# Designing an antibody Fv against a plasmid stabilization protein

The target is a plasmid stabilization protein from Hyphomicrobiales: MRLAFTAAARRDLYEVGDYIARDSRRQALRFVAALEGFCATLLAQPERYPLLTHRADREIRRAPYADYLVFYRVSESTVEVLRVIHAARDVGKIVDEF

The starting Fv, with heavy chain (HC) and light chain (LC) each numbered sequentially: VH: QVQLQESGPGLVKPSETLSLTCTVSGFSISDYDWHWVRQAPGKGLEWLGVIDDDGDTDYNTPFTSRLTISVDTSKNQFSLKLSSVTAADTAVYYCAREDGAALDHWGQGTLVTVSS VL: EIVLTQSPDFQSVTPKEKVTITCRASQSIGNLLHWYQQKPDQSPKLLIKHATTLESGIPSRFSGSGSGTDFTLTINSLEAEDAATYYCQQFFPSPLTFGQGTKLEIK

Every structure and outcome here comes from computation, and nothing has been measured.

## LC CDR3 and HC CDR2

The first mutant is LC Ser94Gly, which removes a CDR3 side chain that only grazes target Gln27. It ranks worse than the starting design, which remains the running best. The prediction finds no reliable placement for the mutant, so there are no new contacts to read. Glycine allows many more backbone conformations than serine, and it may loosen the loop.

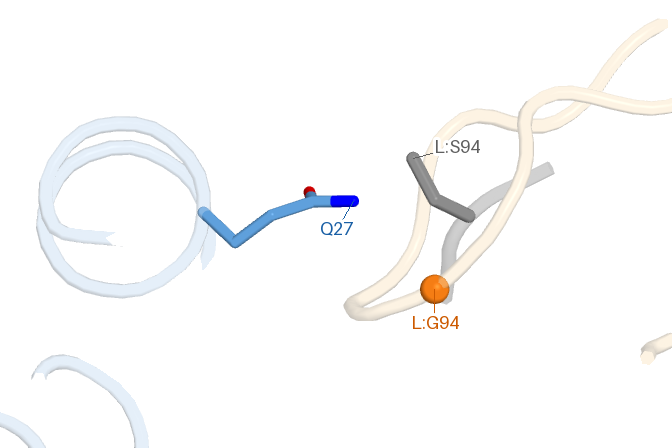
LC Ser94Gly beside target Gln27, with the old side chain in gray, the new residue in orange and the target in blue. Dashes in these pictures mark polar contacts in a single prediction; a bond that most other predictions lack is treated as absent in the text.

In HC CDR2, Asp56 forms a backbone hydrogen bond with target Arg26, and HC Asp56Trp replaces it with the largest aromatic residue. The mutation is predicted to be damaging, and the modelled complex becomes uncertain. A backbone bond can in principle survive a change of side chain, so the likelier problem is the added bulk or the loss of negative charge beside an arginine.

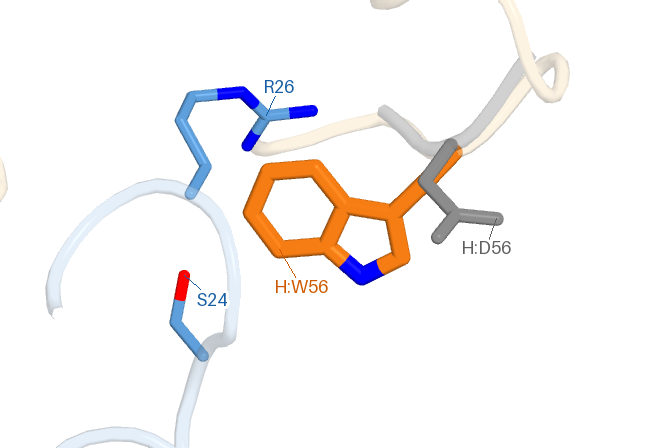
HC Asp56Trp laid onto the earlier design's pose, with target Ser24 and Arg26.

LC Pro93Leu changes another CDR3 residue that lightly brushes target Gln27. This mutant comes out behind in the prediction, with no dependable binding geometry. So faint a contact hardly explains the loss. Proline restricts its own backbone, and its job here may be to hold the neighbouring residues in position.

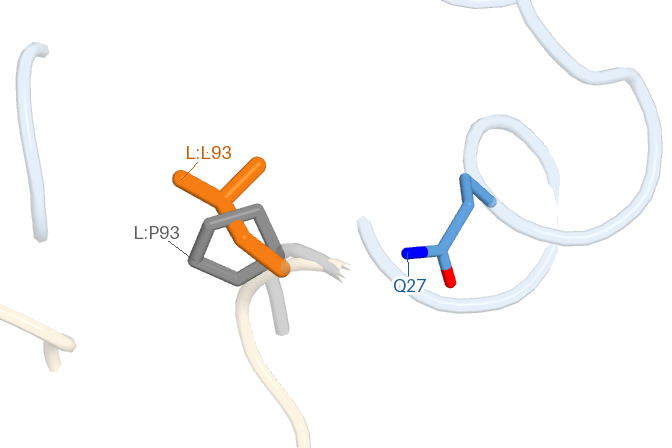
LC Pro93Leu superimposed on the earlier design's pose, near target Gln27.

HC Val50 rests against target Arg26, and HC Val50Gln gives this CDR2 position a longer, polar side chain. The change is predicted to be tolerated, ranking about level with the running best, and is not carried forward. The glutamine forms a hydrogen bond with target Arg30, while LC Leu32 loses its packing against target Tyr65. The new bond and the lost packing may roughly cancel.

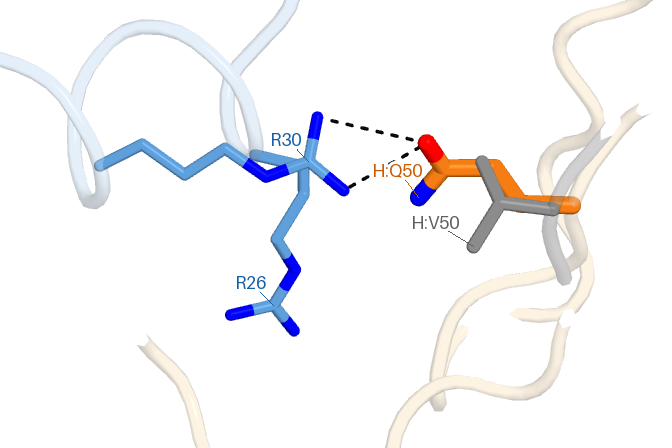
HC Val50Gln with target Arg26 and Arg30.

Farther along the same loop, HC Asp58Trp replaces an aspartate that makes only marginal contact with target Arg26. It ranks worse, and the Fv can no longer be placed with confidence. Charges attract even without close contact, so the aspartate may matter more than it appears to. The indole ring could also simply be too large.

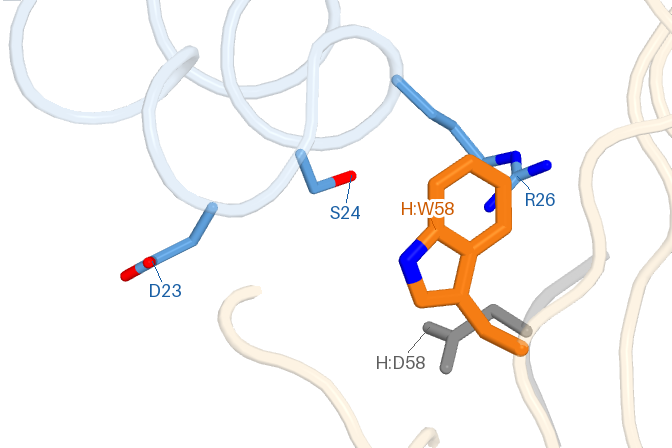
HC Asp58Trp laid onto the earlier design's pose, with target Asp23, Ser24 and Arg26.

LC Phe92 lays its ring against target Ile20, Gln27 and Phe31, and LC Phe92Asn substitutes a small amide. The mutation is expected to hurt. No trustworthy complex emerges, but the chemistry suggests a reason: asparagine covers less of this largely nonpolar patch, and its polar atoms are costly to remove from water.

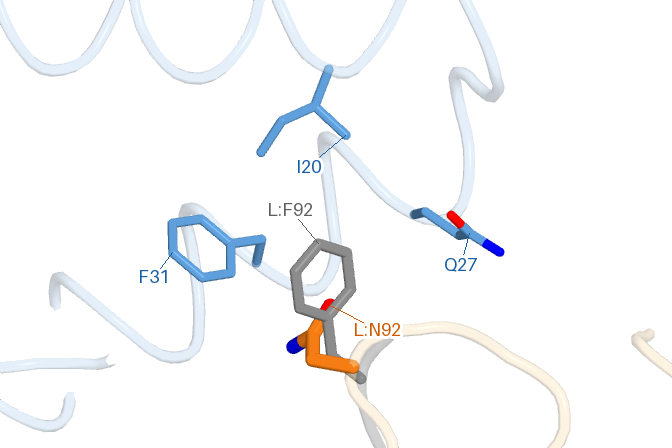
LC Phe92Asn with target Ile20, Gln27 and Phe31.

LC Pro93Ser returns to the proline at the edge of target Gln27, this time with a small polar residue. The mutant ranks worse, and its position on the target is unresolved. Leucine and serine differ in size and polarity, yet both fall behind. That supports the inference that the loop depends on proline's backbone constraint.

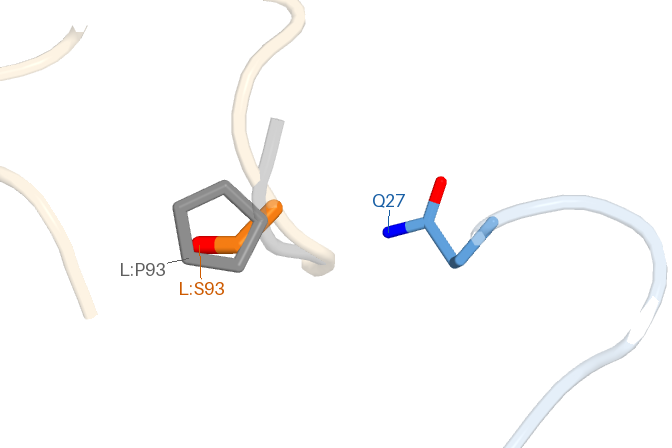
LC Pro93Ser overlaid on the earlier design's pose, beside target Gln27.

HC Asp56Tyr puts a phenol ring at the position that shares a backbone hydrogen bond with target Arg26. It comes out behind in the prediction and yields no convincing arrangement of the complex. Tyrosine and tryptophan both add bulk and remove a charge, so these two mutants cannot tell us which effect matters more.

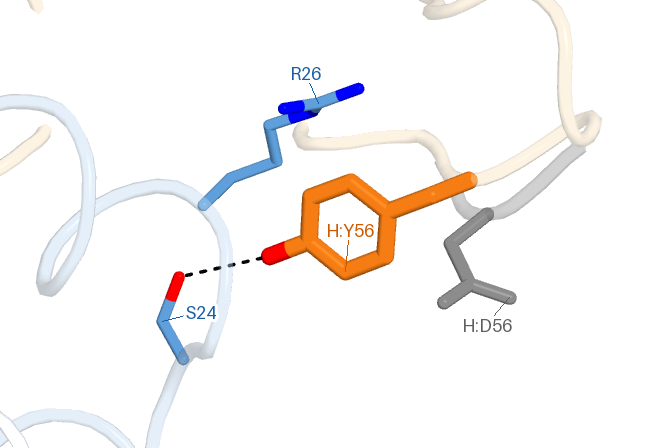
HC Asp56Tyr with target Ser24 and Arg26.

LC Phe92Tyr adds just a hydroxyl to the ring that contacts target Ile20, Gln27 and Phe31. The addition is predicted to be damaging, and it leaves the binding mode in doubt. The hydroxyl may lack room or a hydrogen-bonding partner. Taken with the asparagine mutant, this suggests a site that prefers a wholly nonpolar side chain.

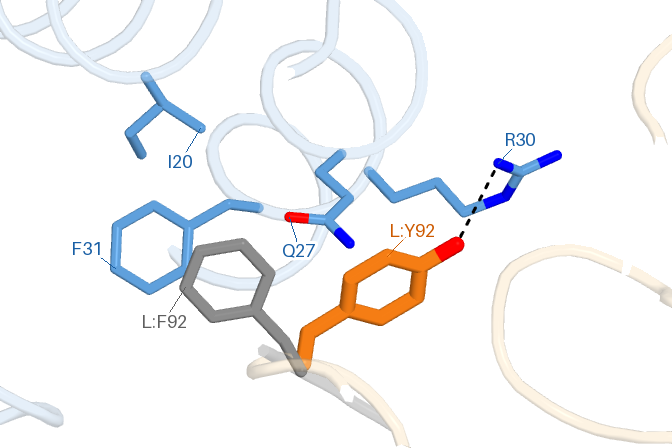
LC Phe92Tyr among target Ile20, Gln27, Arg30 and Phe31.

HC Asp52 forms a salt bridge with target Arg26, and the next mutant is HC Asp52Pro. It ranks worse, with no well-defined complex to inspect. Proline cannot make the salt bridge, and it also removes a backbone amide hydrogen and may bend CDR2 out of shape. Either the charge or the conformation could account for the result.

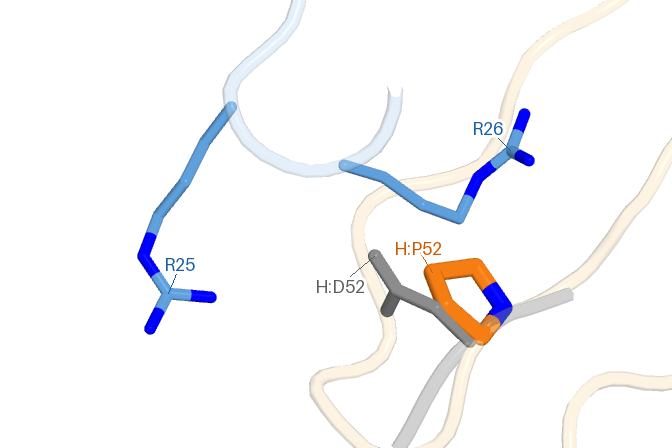
HC Asp52Pro with target Arg25 and Arg26.

LC Ser94Asp places a carboxylate where serine just reaches target Gln27. The mutant ranks better and becomes the running best. LC Asp94 packs against target Gln27, hydrogen-bonds to it and forms a salt bridge with target Arg30. Elsewhere, HC Asp58 gains a salt bridge with target Arg26, while LC Leu32 loses its contact with target Tyr65. The likely benefit is charge complementarity: a nearly idle position now offers an acid to an arginine-rich helix.

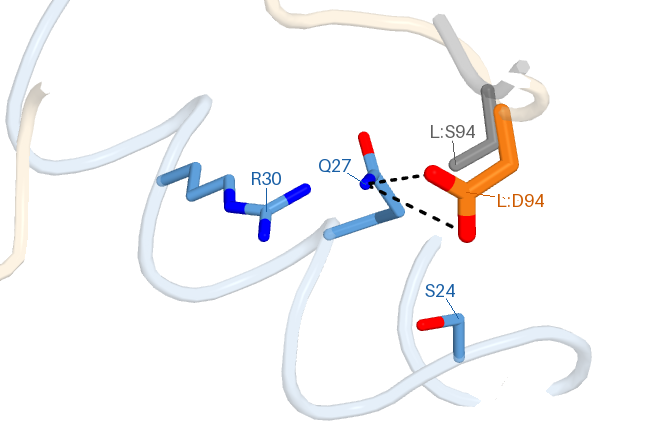
LC Ser94Asp with target Ser24, Gln27 and Arg30.

With LC Asp94 carried forward, HC Ile51Gln changes a hydrophobic CDR2 residue that scarcely meets target Arg26. This mutation is expected to hurt. The glutamine makes no persistent contact with the target. Target Arg26 loses its salt bridges with HC Asp33 and HC Asp52 and its backbone hydrogen bond with HC Asp56, although it gains a salt bridge with LC Asp94. The isoleucine probably supports the loop from within, keeping nearby residues aimed at the target.

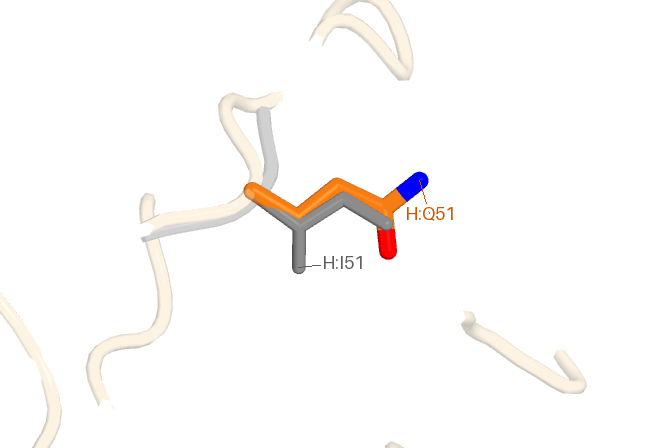
HC Ile51Gln, with no target residue close enough to be drawn.

## LC CDR1 and the patch around target Tyr65

In the running best, LC Leu32 sits against target Phe31 and Ala34. LC Leu32Lys exchanges its branched hydrocarbon for a long, positively charged side chain. The mutant ranks far worse, and the prediction cannot settle on a complex. Lysine would probably have to bury its charge against nonpolar residues, and nearby target Arg30 may repel it as well.

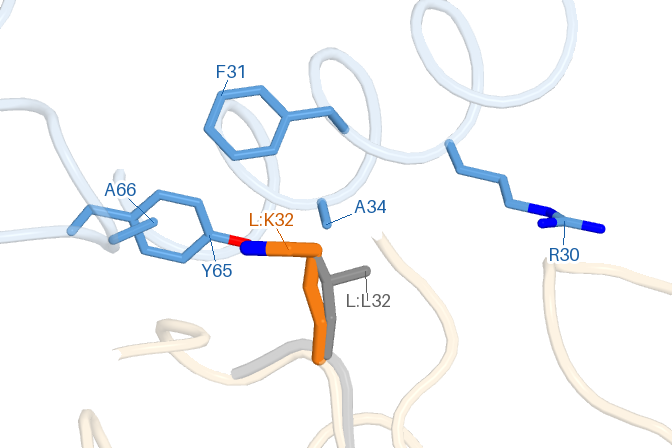
LC Leu32Lys laid onto the earlier design's pose, with target Arg30, Phe31, Ala34, Tyr65 and Ala66.

Two residues earlier, LC Gly30 only skims target Tyr65 and Ala66, and LC Gly30Ile gives it a branched hydrophobic side chain. The mutation is predicted to be advantageous and joins LC Asp94 in the running best. The isoleucine packs against both target residues, plausibly filling space that glycine leaves open.

The surrounding contacts shift too. LC Asn31 gains a hydrogen bond to the backbone of target Ala34, and HC Gly100 gains a backbone-to-backbone hydrogen bond with target Arg30. HC Asp33 trades its salt bridge with target Arg26 for packing, LC Ser28 leaves target Ala66, and LC Leu32 leaves target Phe31. Some of the benefit may therefore come from how the whole Fv is seated.

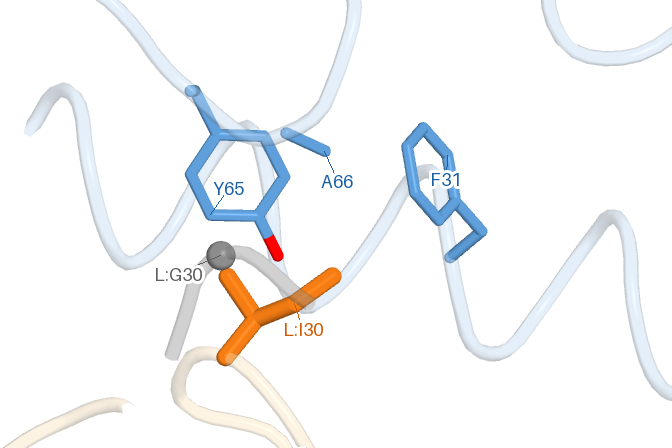
LC Gly30Ile with target Phe31, Tyr65 and Ala66.

## The loops around target Arg30 and Phe31

LC Asp94Arg reverses the charge of the residue that forms a salt bridge with target Arg30. It comes out far behind in the prediction, without a credible docked structure. An attractive pair would become two neighbouring positive charges, with added bulk besides. Across glycine, serine, aspartate and arginine, the simplest reading is that this position favors a negative charge.

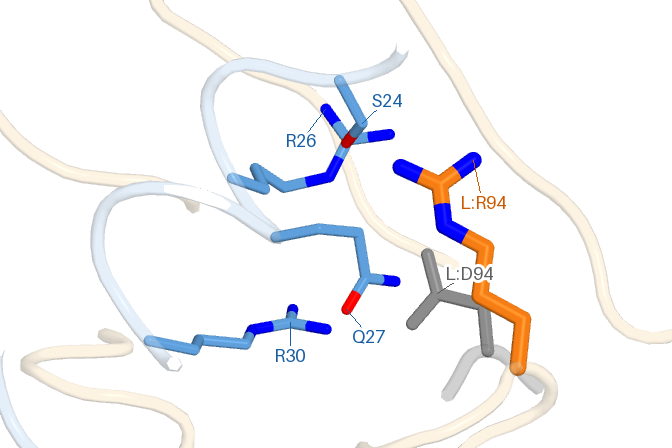
LC Asp94Arg superimposed on the earlier design's pose, with target Ser24, Arg26, Gln27 and Arg30.

LC Leu96, also in CDR3, packs against target Arg30, and LC Leu96Tyr replaces it with a longer, rigid aromatic side chain. The change is predicted to be severely damaging, and the new contacts cannot be assigned reliably. Tyrosine often pairs well with arginine, but only when there is room. Here it may crowd target Arg30 or disturb the junction between the HC and LC.

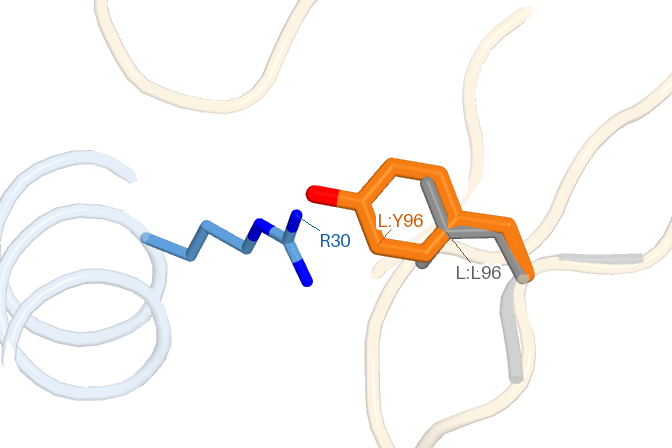
LC Leu96Tyr overlaid on the earlier design's pose, beside target Arg30.

HC Ala102Ser adds a hydroxyl to a CDR3 residue that has no consistent contact with the target. The mutant comes out ahead in the prediction and is kept as the running best. The serine makes no steady contact either, but LC Phe92 gains a backbone hydrogen bond with target Arg30 and packing against target Phe31. Direct contacts do not explain this result, though an indirect adjustment of the loops is possible.

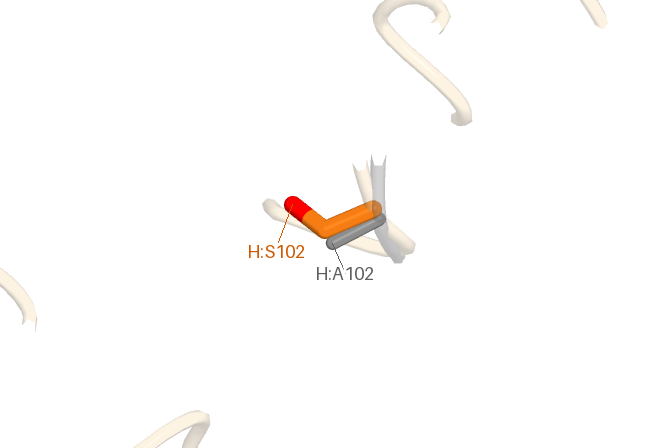
HC Ala102Ser, with no target residue near enough to be shown.

LC Ile30 now contacts target Phe31 as well as target Tyr65 and Ala66, and LC Ile30Gly restores the original CDR1 residue. The reversion ranks far worse, so isoleucine stays. Glycine makes only glancing contact with target Tyr65 and Ala66. The backbone hydrogen bond between HC Gly100 and target Arg30 disappears, as does the packing of LC Leu32 against target Arg30 and of LC His50 against target Ala33. That hydrogen bond arrives with isoleucine and departs with it, which suggests that this side chain helps position both chains.

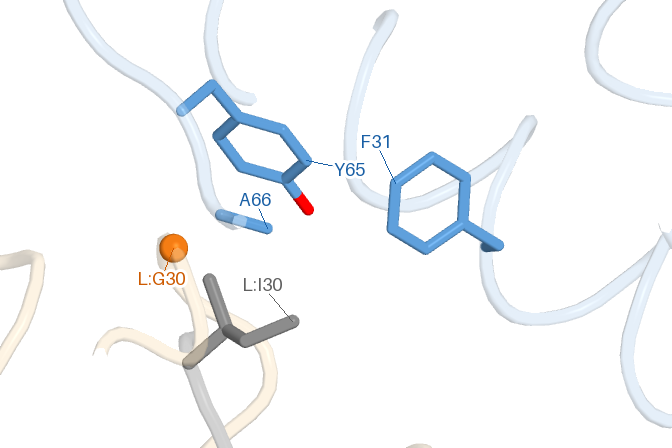
LC Ile30Gly with target Phe31, Tyr65 and Ala66.

## The interface as a whole

The best design overall carries LC Ser94Asp, LC Gly30Ile and HC Ala102Ser. It ranks far better than the starting design, and its interface is predicted with confidence.

Its sequence is: VH: QVQLQESGPGLVKPSETLSLTCTVSGFSISDYDWHWVRQAPGKGLEWLGVIDDDGDTDYNTPFTSRLTISVDTSKNQFSLKLSSVTAADTAVYYCAREDGASLDHWGQGTLVTVSS VL: EIVLTQSPDFQSVTPKEKVTITCRASQSIINLLHWYQQKPDQSPKLLIKHATTLESGIPSRFSGSGSGTDFTLTINSLEAEDAATYYCQQFFPDPLTFGQGTKLEIK

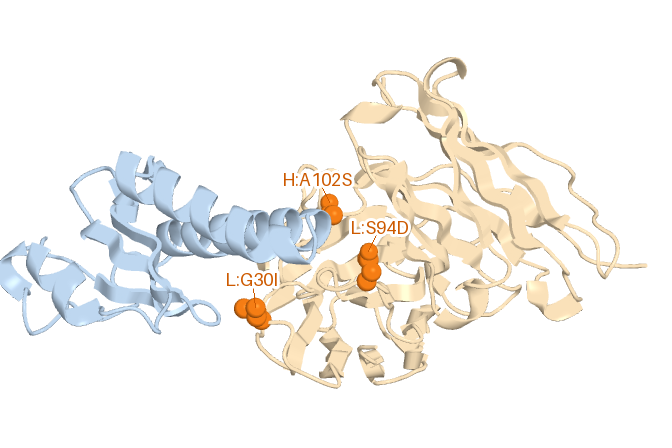
The whole final complex, with the target in pale blue, the binder in pale orange and the side chains that differ from the start as orange spheres.

The predictions favor a binder that surrounds target Arg26 and Arg30 with acids and close packing. In the final model, LC Asp94 forms salt bridges with both arginines, and HC Glu98 also pairs with target Arg30. HC Asp33 and HC Val50 lie against target Arg26, while LC Leu32 and LC Phe91 lie against target Arg30, whose backbone bonds to that of HC Gly100.

They also favor nonpolar side chains on the adjoining surface formed by target Phe31, Ala34, Tyr65 and Ala66: isoleucine at LC 30, leucine at LC 32 and phenylalanine at LC 92. LC Asn31 adds hydrogen bonds to target Ala34 and Tyr65, and LC His50 covers target Ala33 and Ala34. Behind these contacts, LC Pro93, HC Ile51 and HC Ser102 are preferred over the alternatives tried, probably because they shape the loops.

The changes to avoid, according to the predictions, are positive charge at LC 32 or LC 94, glycine at LC 30 or LC 94, polar groups at LC 92, proline at HC 52, and large aromatic rings at HC 56, HC 58 or LC 96. This target appears to want acids at its arginines and snugly fitting hydrophobic side chains beside them, presented on loops that hold their shape.